# Nanobody variants against large ribosomal subunit protein bL21c

The target, large ribosomal subunit protein bL21c: MLYAIIEADGKQMWIEPGKYYDVNYIPGEPGDYIQFNKVLVLRQENDIYVGKPCIQSIIIKAKILKHLKSKKITVFKIKPKKNSRKKQGHRQKLTRLLIEEFYNQI

The starting nanobody binder, numbered sequentially along its chain: QVQLQESGGGLVQAGGSLRLSCTTSGFRRSLSFLSWFRQAPGEEREFVGRINVFSGRTRYADSVKGRFTISRDNAKNTFYLQMNSLKTEDTAVYYCAAWFSKSWDYYWGQGTQVTVSS

Predicted structure:
């Protein structure tokens, strides 16, 4: 069993190699790489490593697969007063990342 | 604190060349992309090109493809924009912008003026 818990975009994420995750937009192209450096927890088989606060030797490489938008969300319109020019159908820009290998460099 | 410093702007004649520099400080481990943008007066900021820090892969706007090249010097923490075959349409303030996975955000330089005279 291999996974890590990282901190990205101000939140913690459970990630596993070979799986993809949708995150807030990243200004790049499909095929571009990004690197995560804030690794909080790493599990390799039966061993669990916990950072203090981060495991500095671990670098996680991810590849941008595509850009997409979240599902359309209809927000309750609650401006009883008026002039609700703002429409409720907003969709967040997202980037789909493939988590590749974890590099363990000491 | 993130700092980006552009340099190398100036006046150049059409058909000429100019090399811009962007020096980055203190944060290379989380730097994912270094991008160049430009803004002419009265226009929106326009993407020029980008280098992926990990692979060295570059991408350019169609308007500059084949004329502009992004490169880096890791020893000096510096990225370059080599601009060849300059046209008057290339006149703008050029910005470097760095994107970091640590902050999930761009940091912008102050810009450097490039003026291409005919």
């Amino acid at each position: 069993m291999l996974y890590a818990i990282i901190e990205a975009d101000g939140k913690q994420m459970w990630i596993e190699p070979g799986k993809y995750y949708d995150v807030n937009y990243i200004p790049g192209e499909p095929g571009d790489y990004i690197q995560f450096n804030k690794v909080l927890v790493l599990r390799q088989e039966n061993d669990i490593y916990v950072g203090k606060p981060c495991i500095q030797s671990i670098i996680i490489k991810a590849k941008i697969l595509k850009h997409l938008k979240s599902k359309k969300i209809t927000v309750f319109k609650i401006k009883p007063k008026k002039n609700s020019r703002k429409k409720q159908g907003h969709r967040q820009k997202l980037t789909r990342l493939l988590i590749e290998e974890f590099y363990n460099q000491i | 604190q993130v700092q980006l410093q552009e340099s190398g702007g100036g006046l150049v004649q059409a058909g000429g060349s100019l090399r811009l520099s962007c020096t980055t400080s203190g944060f290379r481990r989380s730097l994912s992309f270094l991008s160049w943008f430009r803004q002419a007066p009265g226009e929106e900021r326009e993407f020029v090109g980008r280098i992926n820090v990990f692979s060295g892969r570059t991408r350019y706007a169609d308007s500059v493809k084949g004329r502009f090249t992004i490169s880096r010097d890791n020893a000096k923490n510096t990225f370059y924009l080599q601009m060849n075959s300059l046209k008057t349409e290339d006149t703008a303030v050029y910005y470097c912008a760095a994107w970091f996975s640590k902050s999930w955000d761009y940091y912008w330089g102050q810009g450097t003026q490039v003026t291409v005279s005919s």

All structures and binding outcomes here were computed, so experiments might show otherwise.

## 1. Binder position 54 in CDR2

Isoleucine in place of Phe54 was predicted to boost binding. The phenylalanine had rested against the target's Tyr33 and Gln35. Isoleucine kept both and also reached Ile34 between them, while the binder's Ser32 gained a hydrogen bond to the backbone of target Gln35. The smaller, branched side chain may have fitted this strand more closely. This candidate became the baseline.

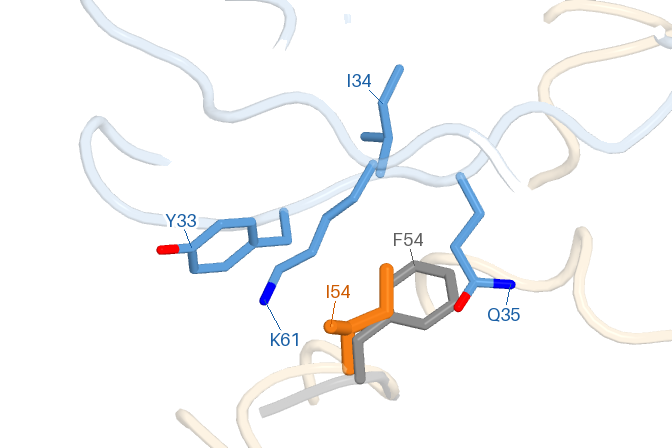
Isoleucine (orange) in place of Phe54 (gray), with target Tyr33, Ile34 and Gln35 (blue). Throughout, dashed lines are the polar contacts of just the one model drawn; some don't hold up in repeat predictions, and the text doesn't count them.

## 2. Binder position 104 in CDR3

Asparagine in place of Trp104 made a poorer predicted binder. Tryptophan had covered the target's Ala8, Asp9, Val23, Asn24, Ile26 and Phe36 and hydrogen-bonded to the backbone of Asn24 and Tyr25. Asparagine retained only the Asp9 contact and the Tyr25 bond. New contacts from binder Trp99 and Lys102 apparently could not make up for uncovering a largely hydrophobic patch, and the baseline stood.

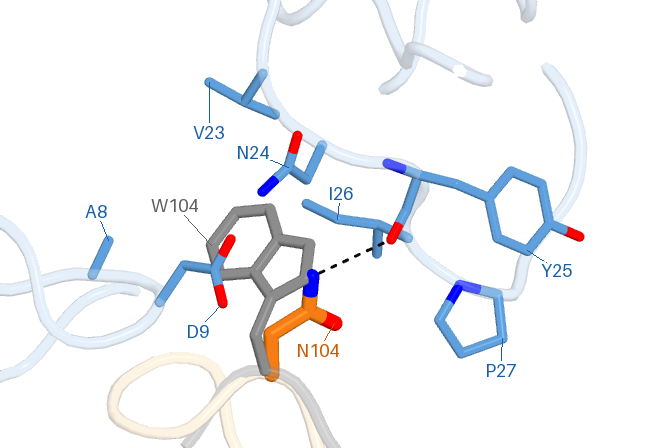
Asparagine in place of Trp104, with target Ala8, Asp9 and Val23 through Pro27.

## 3. Binder position 29 in CDR1

Phenylalanine in place of Arg29 was predicted to be harmless. Arginine had touched target Ile59 and formed a backbone hydrogen bond with Gln35. The ring instead lay against target Asn37, Ile59 and Gln105, and binder Ser32 lost its own bond to the Gln35 backbone. Added packing may have roughly offset the lost hydrogen bonding. The mutation was not kept.

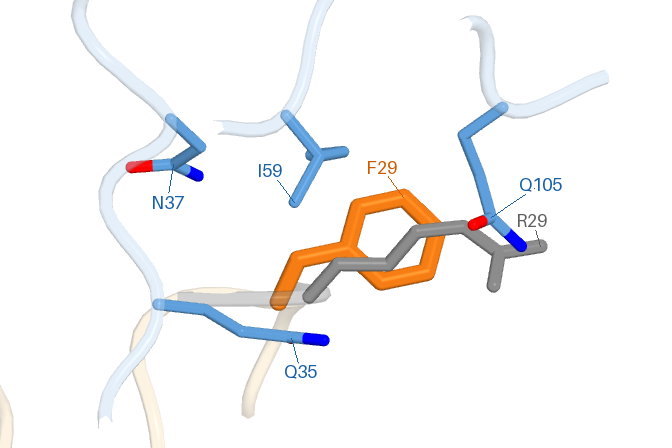
Phenylalanine in place of Arg29, near target Gln35, Asn37, Ile59 and Gln105.

## 4. Binder position 99 in CDR3

Serine in place of Trp99 was predicted to diminish binding greatly, and was discarded. Tryptophan had leaned on the target's Ile26 and Pro27, a nonpolar stretch of loop. The serine candidate could not be placed reliably on the target, so its contacts were unknown. A small hydroxyl side chain probably offered too little surface to replace the indole ring.

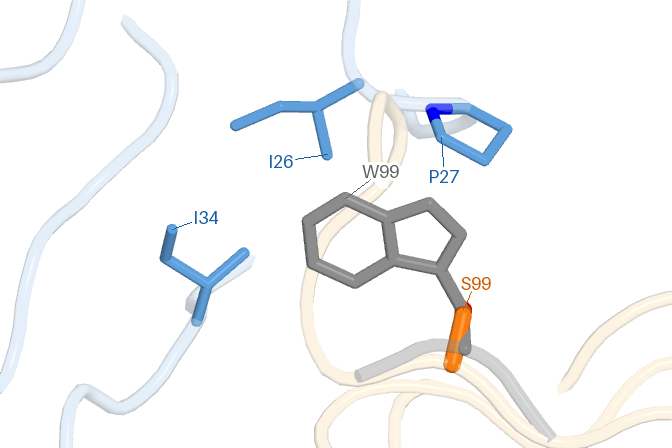
Serine in place of Trp99, laid onto the baseline pose beside target Ile26, Pro27 and Ile34.

## 5. Binder position 33 in CDR1

With isoleucine in place of Phe33, the nanobody was predicted to bind about as well as before. Phenylalanine had spanned target Pro27, Gly28, Asp32 and Ile34, whereas isoleucine met only Pro27. Binder Ser101 also lost a hydrogen bond. Other binder residues may have compensated, as Arg50 reached target Gly28, Trp99 reached target Ile34 and Lys102 bonded to target Gly10. The baseline kept phenylalanine.

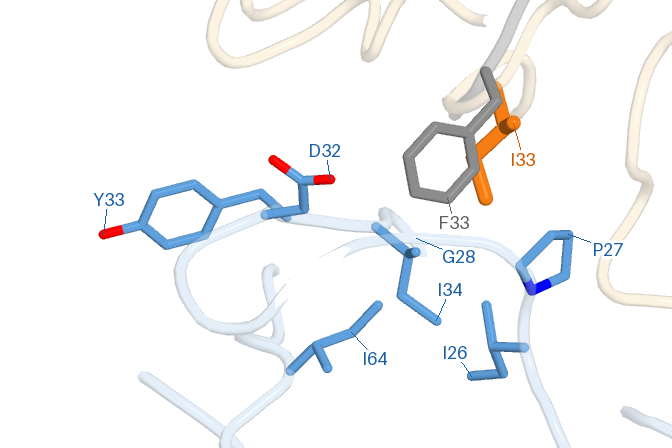
Isoleucine in place of Phe33, with target Pro27, Gly28, Asp32 and Ile34.

## 6. Binder position 99 in CDR3

Isoleucine in place of Trp99 was expected to hurt binding severely. As with serine, no dependable bound arrangement emerged to compare with tryptophan's contacts at target Ile26 and Pro27. Because isoleucine is itself hydrophobic, the result suggested that this position also needed the size or flat shape of the indole. Tryptophan stayed.

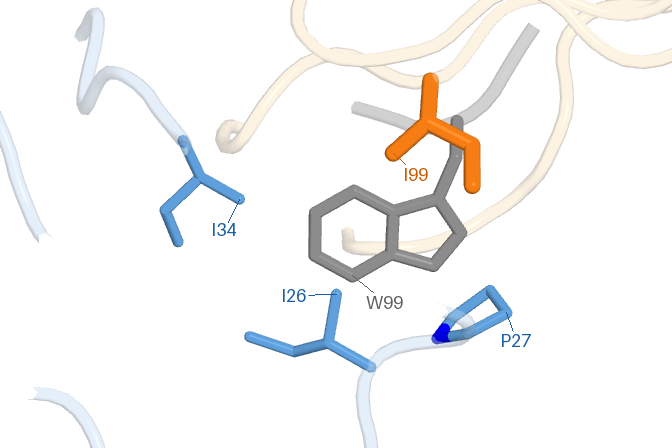
Isoleucine in place of Trp99, with target Ile26, Pro27 and Ile34.

## 7. Binder position 52 in CDR2

Tyrosine in place of Asn52 was predicted to be harmful. Asparagine had contacted target Asp32 and Tyr33 and hydrogen-bonded to the Tyr33 backbone. Tyrosine touched and bonded to Asp32 alone. Despite some gains elsewhere, binder Phe33 lost contact with target Gly28 and Asp32, and binder Ile54 with target Tyr33, suggesting that the larger ring disturbed its neighbours. The candidate was set aside.

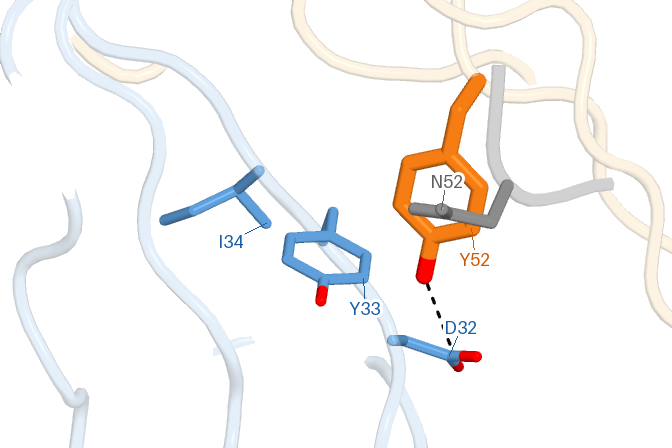
Tyrosine in place of Asn52, beside target Asp32, Tyr33 and Ile34.

## 8. Binder position 102 in CDR3

Asparagine in place of Lys102 gave a better predicted binder. Both residues made a main-chain hydrogen bond with target Asp9 and lay against target Lys38. Removing a positive charge next to that lysine may have relieved repulsion. Binder Leu31 also gained a backbone hydrogen bond to target Gln35. The mutation joined Ile54 in the new baseline.

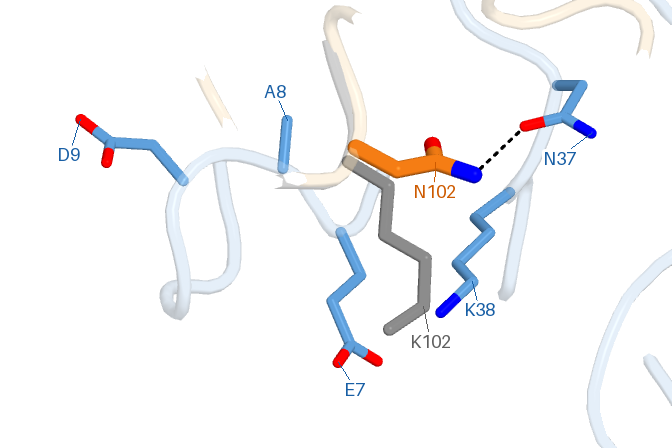
Asparagine in place of Lys102, with target Glu7, Asp9, Asn37 and Lys38.

## 9. Binder position 99 in CDR3

The candidate with tyrosine in place of Trp99 was predicted to bind far worse and was dropped. Tyrosine still met target Ile26 and Pro27. Elsewhere in the binder, Asn102 gained contacts while Arg50, Asn52 and Arg57 lost some. These shifts did not readily explain so large an effect, although the results with serine, isoleucine and tyrosine together pointed to a need for the whole indole.

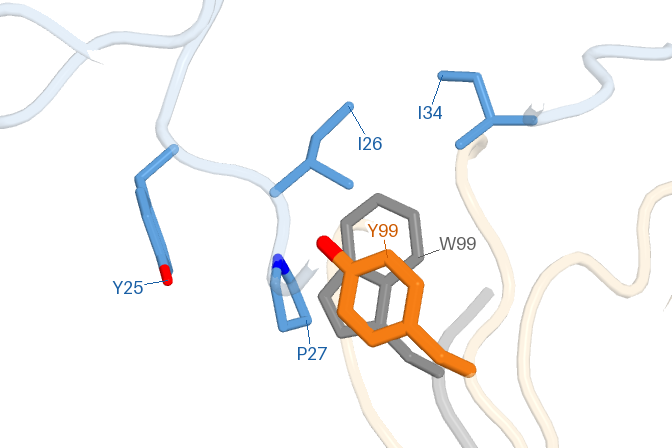
Tyrosine in place of Trp99, near target Tyr25, Ile26, Pro27 and Ile34.

## 10. Binder position 104 in CDR3

On the baseline containing Asn102, asparagine in place of Trp104 was again predicted to diminish binding. It hydrogen-bonded to target Asp9 and the Tyr25 backbone but gave up tryptophan's contacts with Ala8, Val23, Asn24, Ile26 and Phe36. Binder Arg29, Leu31 and Arg50 lost hydrogen bonds as well. Polar contacts seemed a poor exchange for broad nonpolar coverage, and tryptophan was retained.

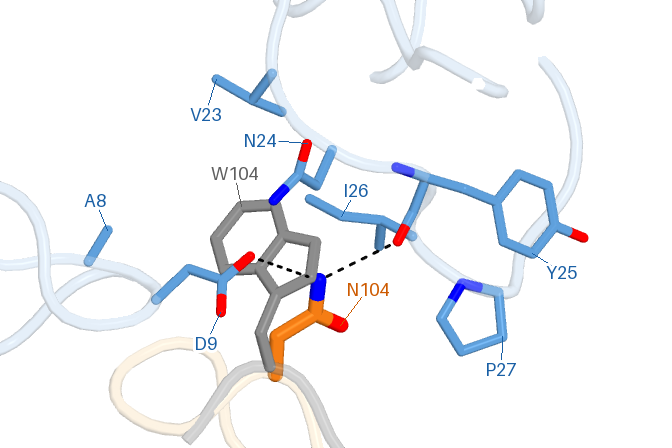
Asparagine in place of Trp104, beside target Asp9, Val23, Asn24, Tyr25 and Ile26.

## 11. Binder position 33 in CDR1

Lysine in place of Phe33 was predicted to be very harmful. In this baseline, the ring had contacted target Ile26, Pro27, Gly28, Asp32 and Ile34. With lysine, the nanobody's position on the target was uncertain. Since isoleucine had been tolerated, the likely difficulty was burying a charge against mostly nonpolar residues. The baseline was unchanged.

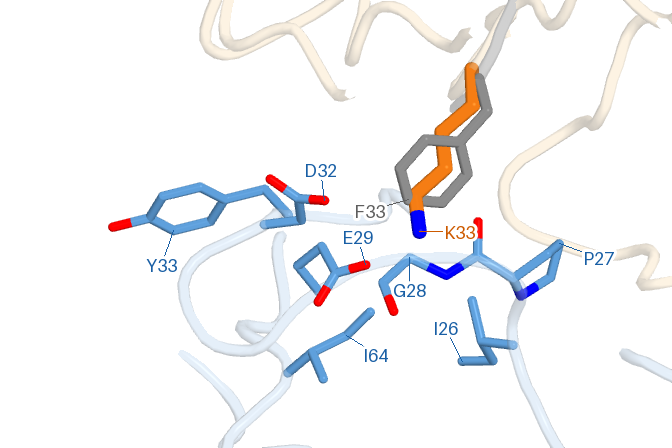
Lysine in place of Phe33, laid onto the baseline pose near target Ile26, Pro27, Gly28 and Asp32.

## 12. Binder position 57 in CDR2

Histidine in place of Arg57 was expected neither to help nor to hurt. Arginine had formed a salt bridge with target Asp32 and hydrogen bonds to the backbone of Pro30 and Gly31. Histidine hydrogen-bonded to Asp32 and touched target Glu29, so a polar partner for this acidic region may have sufficed without a full positive charge. Arginine remained in the baseline.

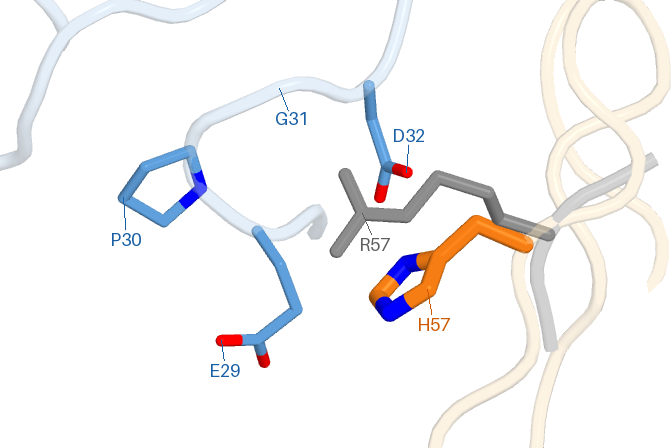
Histidine in place of Arg57, with target Glu29, Pro30, Gly31 and Asp32.

## 13. Binder position 101 in CDR3

Threonine in place of Ser101 produced a poorer predicted binder. Like serine, it bonded to the backbone of target Gln35 and sat against Phe36. However, backbone hydrogen bonds disappeared between binder Asn102 and target Asp9, and from binder Arg29 and Leu31 to target Gln35. The extra methyl group may have nudged the surrounding loops in a tight space. Serine was kept.

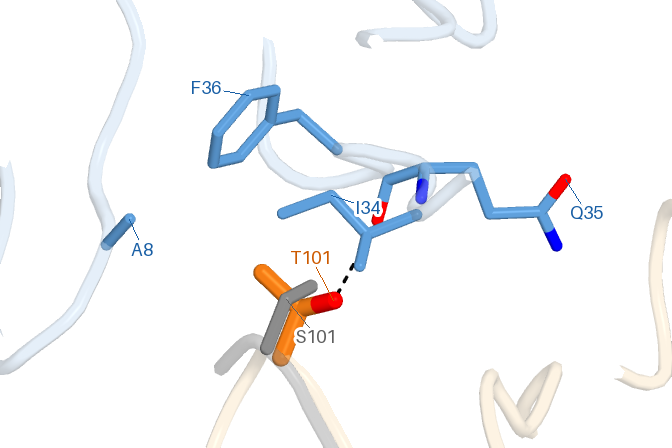
Threonine in place of Ser101, near target Ala8, Ile34, Gln35 and Phe36.

## 14. Binder position 29 in CDR1

Serine in place of Arg29 left predicted binding essentially unchanged. Arginine's backbone bond to target Gln35 and its packing against Ile59 gave way to glancing contact with Gln35, Asn37 and Ile59. Binder Leu31 also lost its bond to that glutamine. With both serine and phenylalanine tolerated, this side chain appeared to contribute little. The mutation was not carried forward.

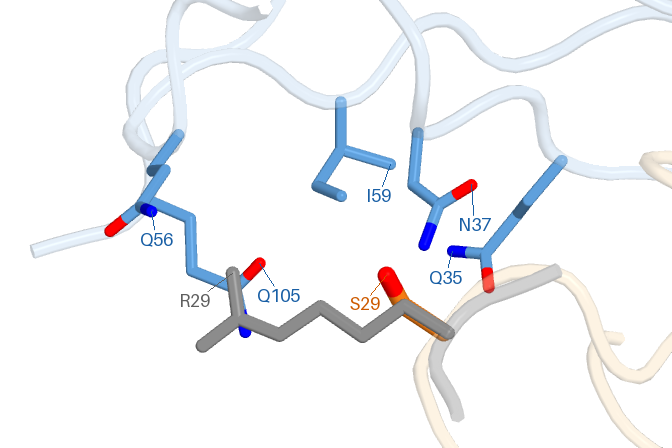
Serine in place of Arg29, with target Gln35, Asn37 and Ile59.

## 15. Binder position 32 in CDR1

Leucine in place of Ser32 was predicted to diminish binding sharply. It preserved serine's contact with target Ile34 but lost the hydrogen bond to the Gln35 backbone. Binder Arg29 and Leu31 also lost their bonds to Gln35, and Arg29 no longer reached target Ile59. Because the serine's bond had vanished harmlessly in candidate 3, crowding by leucine seemed the likelier cause. The baseline stood.

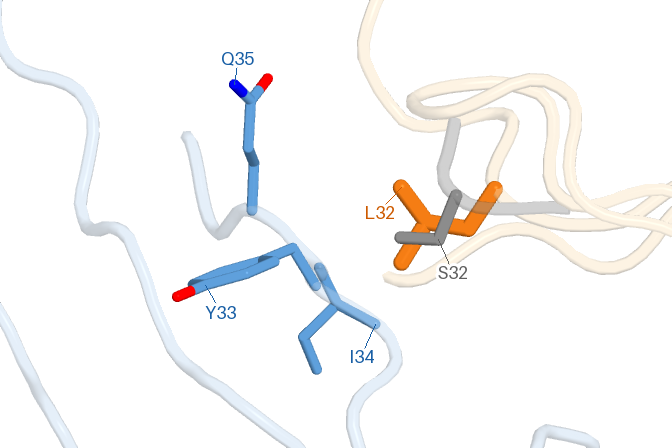
Leucine in place of Ser32, beside target Tyr33, Ile34 and Gln35.

## 16. Binder position 52 in CDR2

Leucine in place of Asn52 made a much poorer predicted binder and was rejected. It still touched target Asp32 but lacked asparagine's contact and backbone hydrogen bond with Tyr33. Binder Arg29, Phe33 and Arg57 lost contacts too. Leucine resembles asparagine in shape but has no polar group, so it probably left the nearby target carboxylate and backbone poorly satisfied.

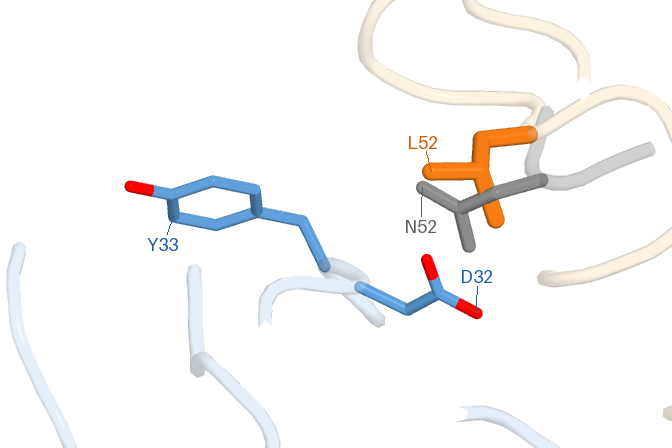
Leucine in place of Asn52, with target Asp32 and Tyr33.

## 17. Binder position 50 in CDR2

Leucine in place of Arg50 was expected to hurt binding. Arginine had lain along target Pro27 and Gly28, bonded to the Pro27 backbone and formed a salt bridge with Glu29. Leucine only grazed Pro27, and binder Asn52 and Arg57 also lost contacts. This acidic loop seemed to favor arginine's reach and charge, and the baseline retained it.

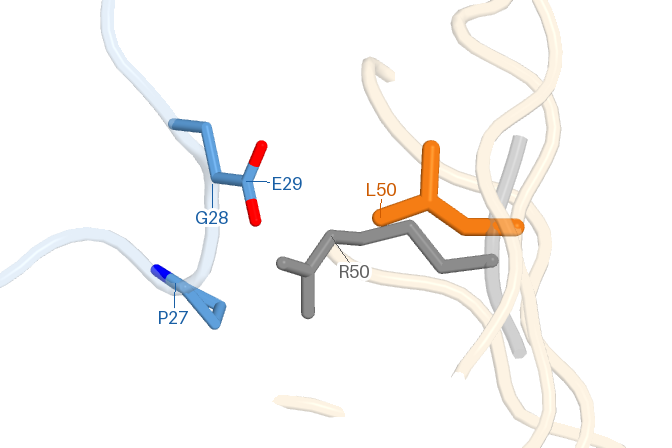
Leucine in place of Arg50, near target Pro27, Gly28 and Glu29.

## 18. Binder position 52 in CDR2

Tyrosine in place of Asn52, now on the baseline containing Asn102, was predicted to be harmless. It kept contact with target Asp32 and traded the Tyr33 backbone bond for hydrogen bonds to Glu29, while neighbouring binder residues both gained and lost contacts. Unlike leucine, tyrosine could find other polar partners, which may have offset the loss. Why it fared differently in candidate 7 was unclear. It was not adopted.

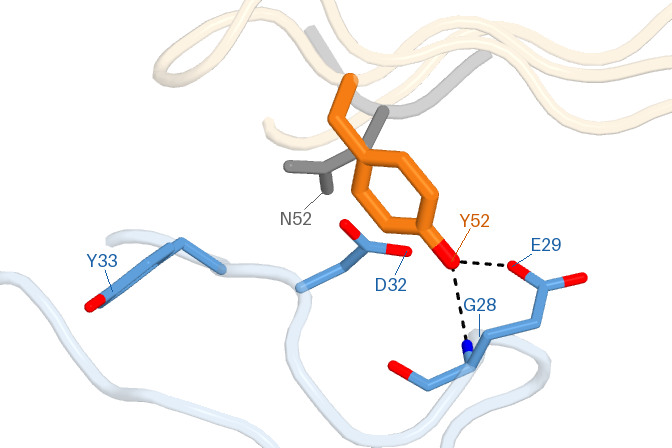
Tyrosine in place of Asn52, with target Gly28, Glu29, Asp32 and Tyr33.

## 19. Binder position 100 in CDR3

Aspartate in place of Phe100 was predicted to be helpful, and entered the baseline. Neither residue made lasting contact with the target, and binder Arg29, Leu31 and Ser32 lost backbone hydrogen bonds with target Gln35. The contacts therefore did not explain the gain. An indirect effect on the shape or charge of CDR3 was one possibility.

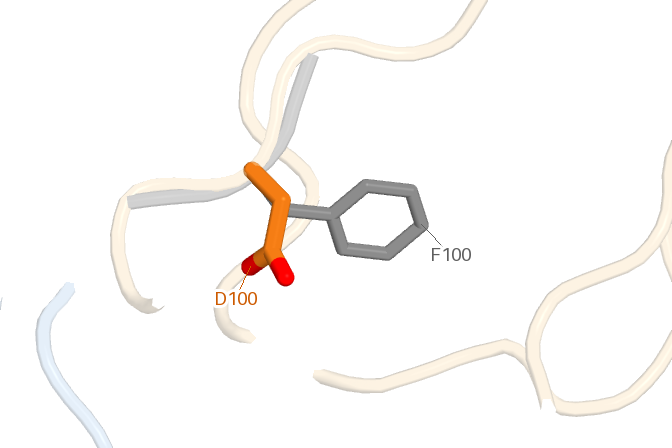
Aspartate in place of Phe100, with no target residue near enough to be shown.

## The resulting nanobody

The best candidate carried isoleucine in place of Phe54, aspartate in place of Phe100 and asparagine in place of Lys102. It was predicted to bind far better than the starting nanobody, and its interface was modelled with confidence.

Its sequence: QVQLQESGGGLVQAGGSLRLSCTTSGFRRSLSFLSWFRQAPGEEREFVGRINVISGRTRYADSVKGRFTISRDNAKNTFYLQMNSLKTEDTAVYYCAAWDSNSWDYYWGQGTQVTVSS

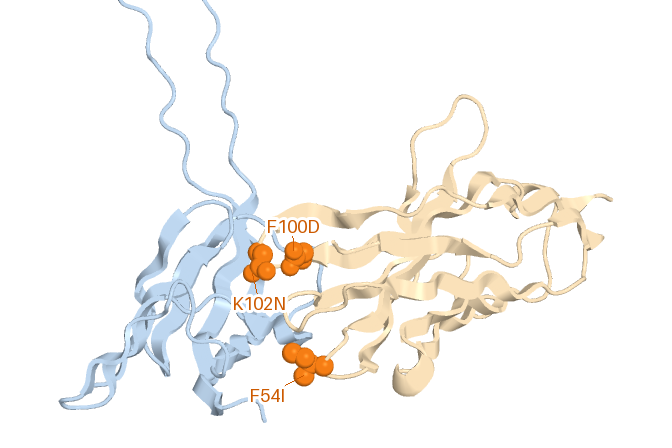
The whole final complex, with the target pale blue, the binder pale orange and the side chains that differ from the start as orange spheres.

## What the predictions favored

The predictions favored tryptophan at binder positions 99 and 104, the first against target Ile26 and Pro27 and the second across the patch containing Ala8, Val23 and Phe36. Even tyrosine was a poor substitute at 99. Binder position 33 suited a hydrophobic side chain, either phenylalanine or isoleucine, and position 54 favored isoleucine over phenylalanine along the target strand from Tyr33 to Gln35.

Around the target's acidic Glu29 and Asp32, polar binder residues were preferred: arginine at 50, a hydrogen-bonding side chain at 52, most consistently asparagine, and arginine or histidine at 57. Small serines suited binder positions 32 and 101, close to the target strand. Neutral asparagine was favored over lysine at 102, beside target Lys38, and aspartate over phenylalanine at 100 for no evident structural reason. Binder position 29 was permissive.

The changes to avoid, on these predictions, were shrinking either tryptophan, placing lysine at 33, adding bulk at 32 or 101, and exchanging the polar side chain at 50 or 52 for a purely nonpolar one.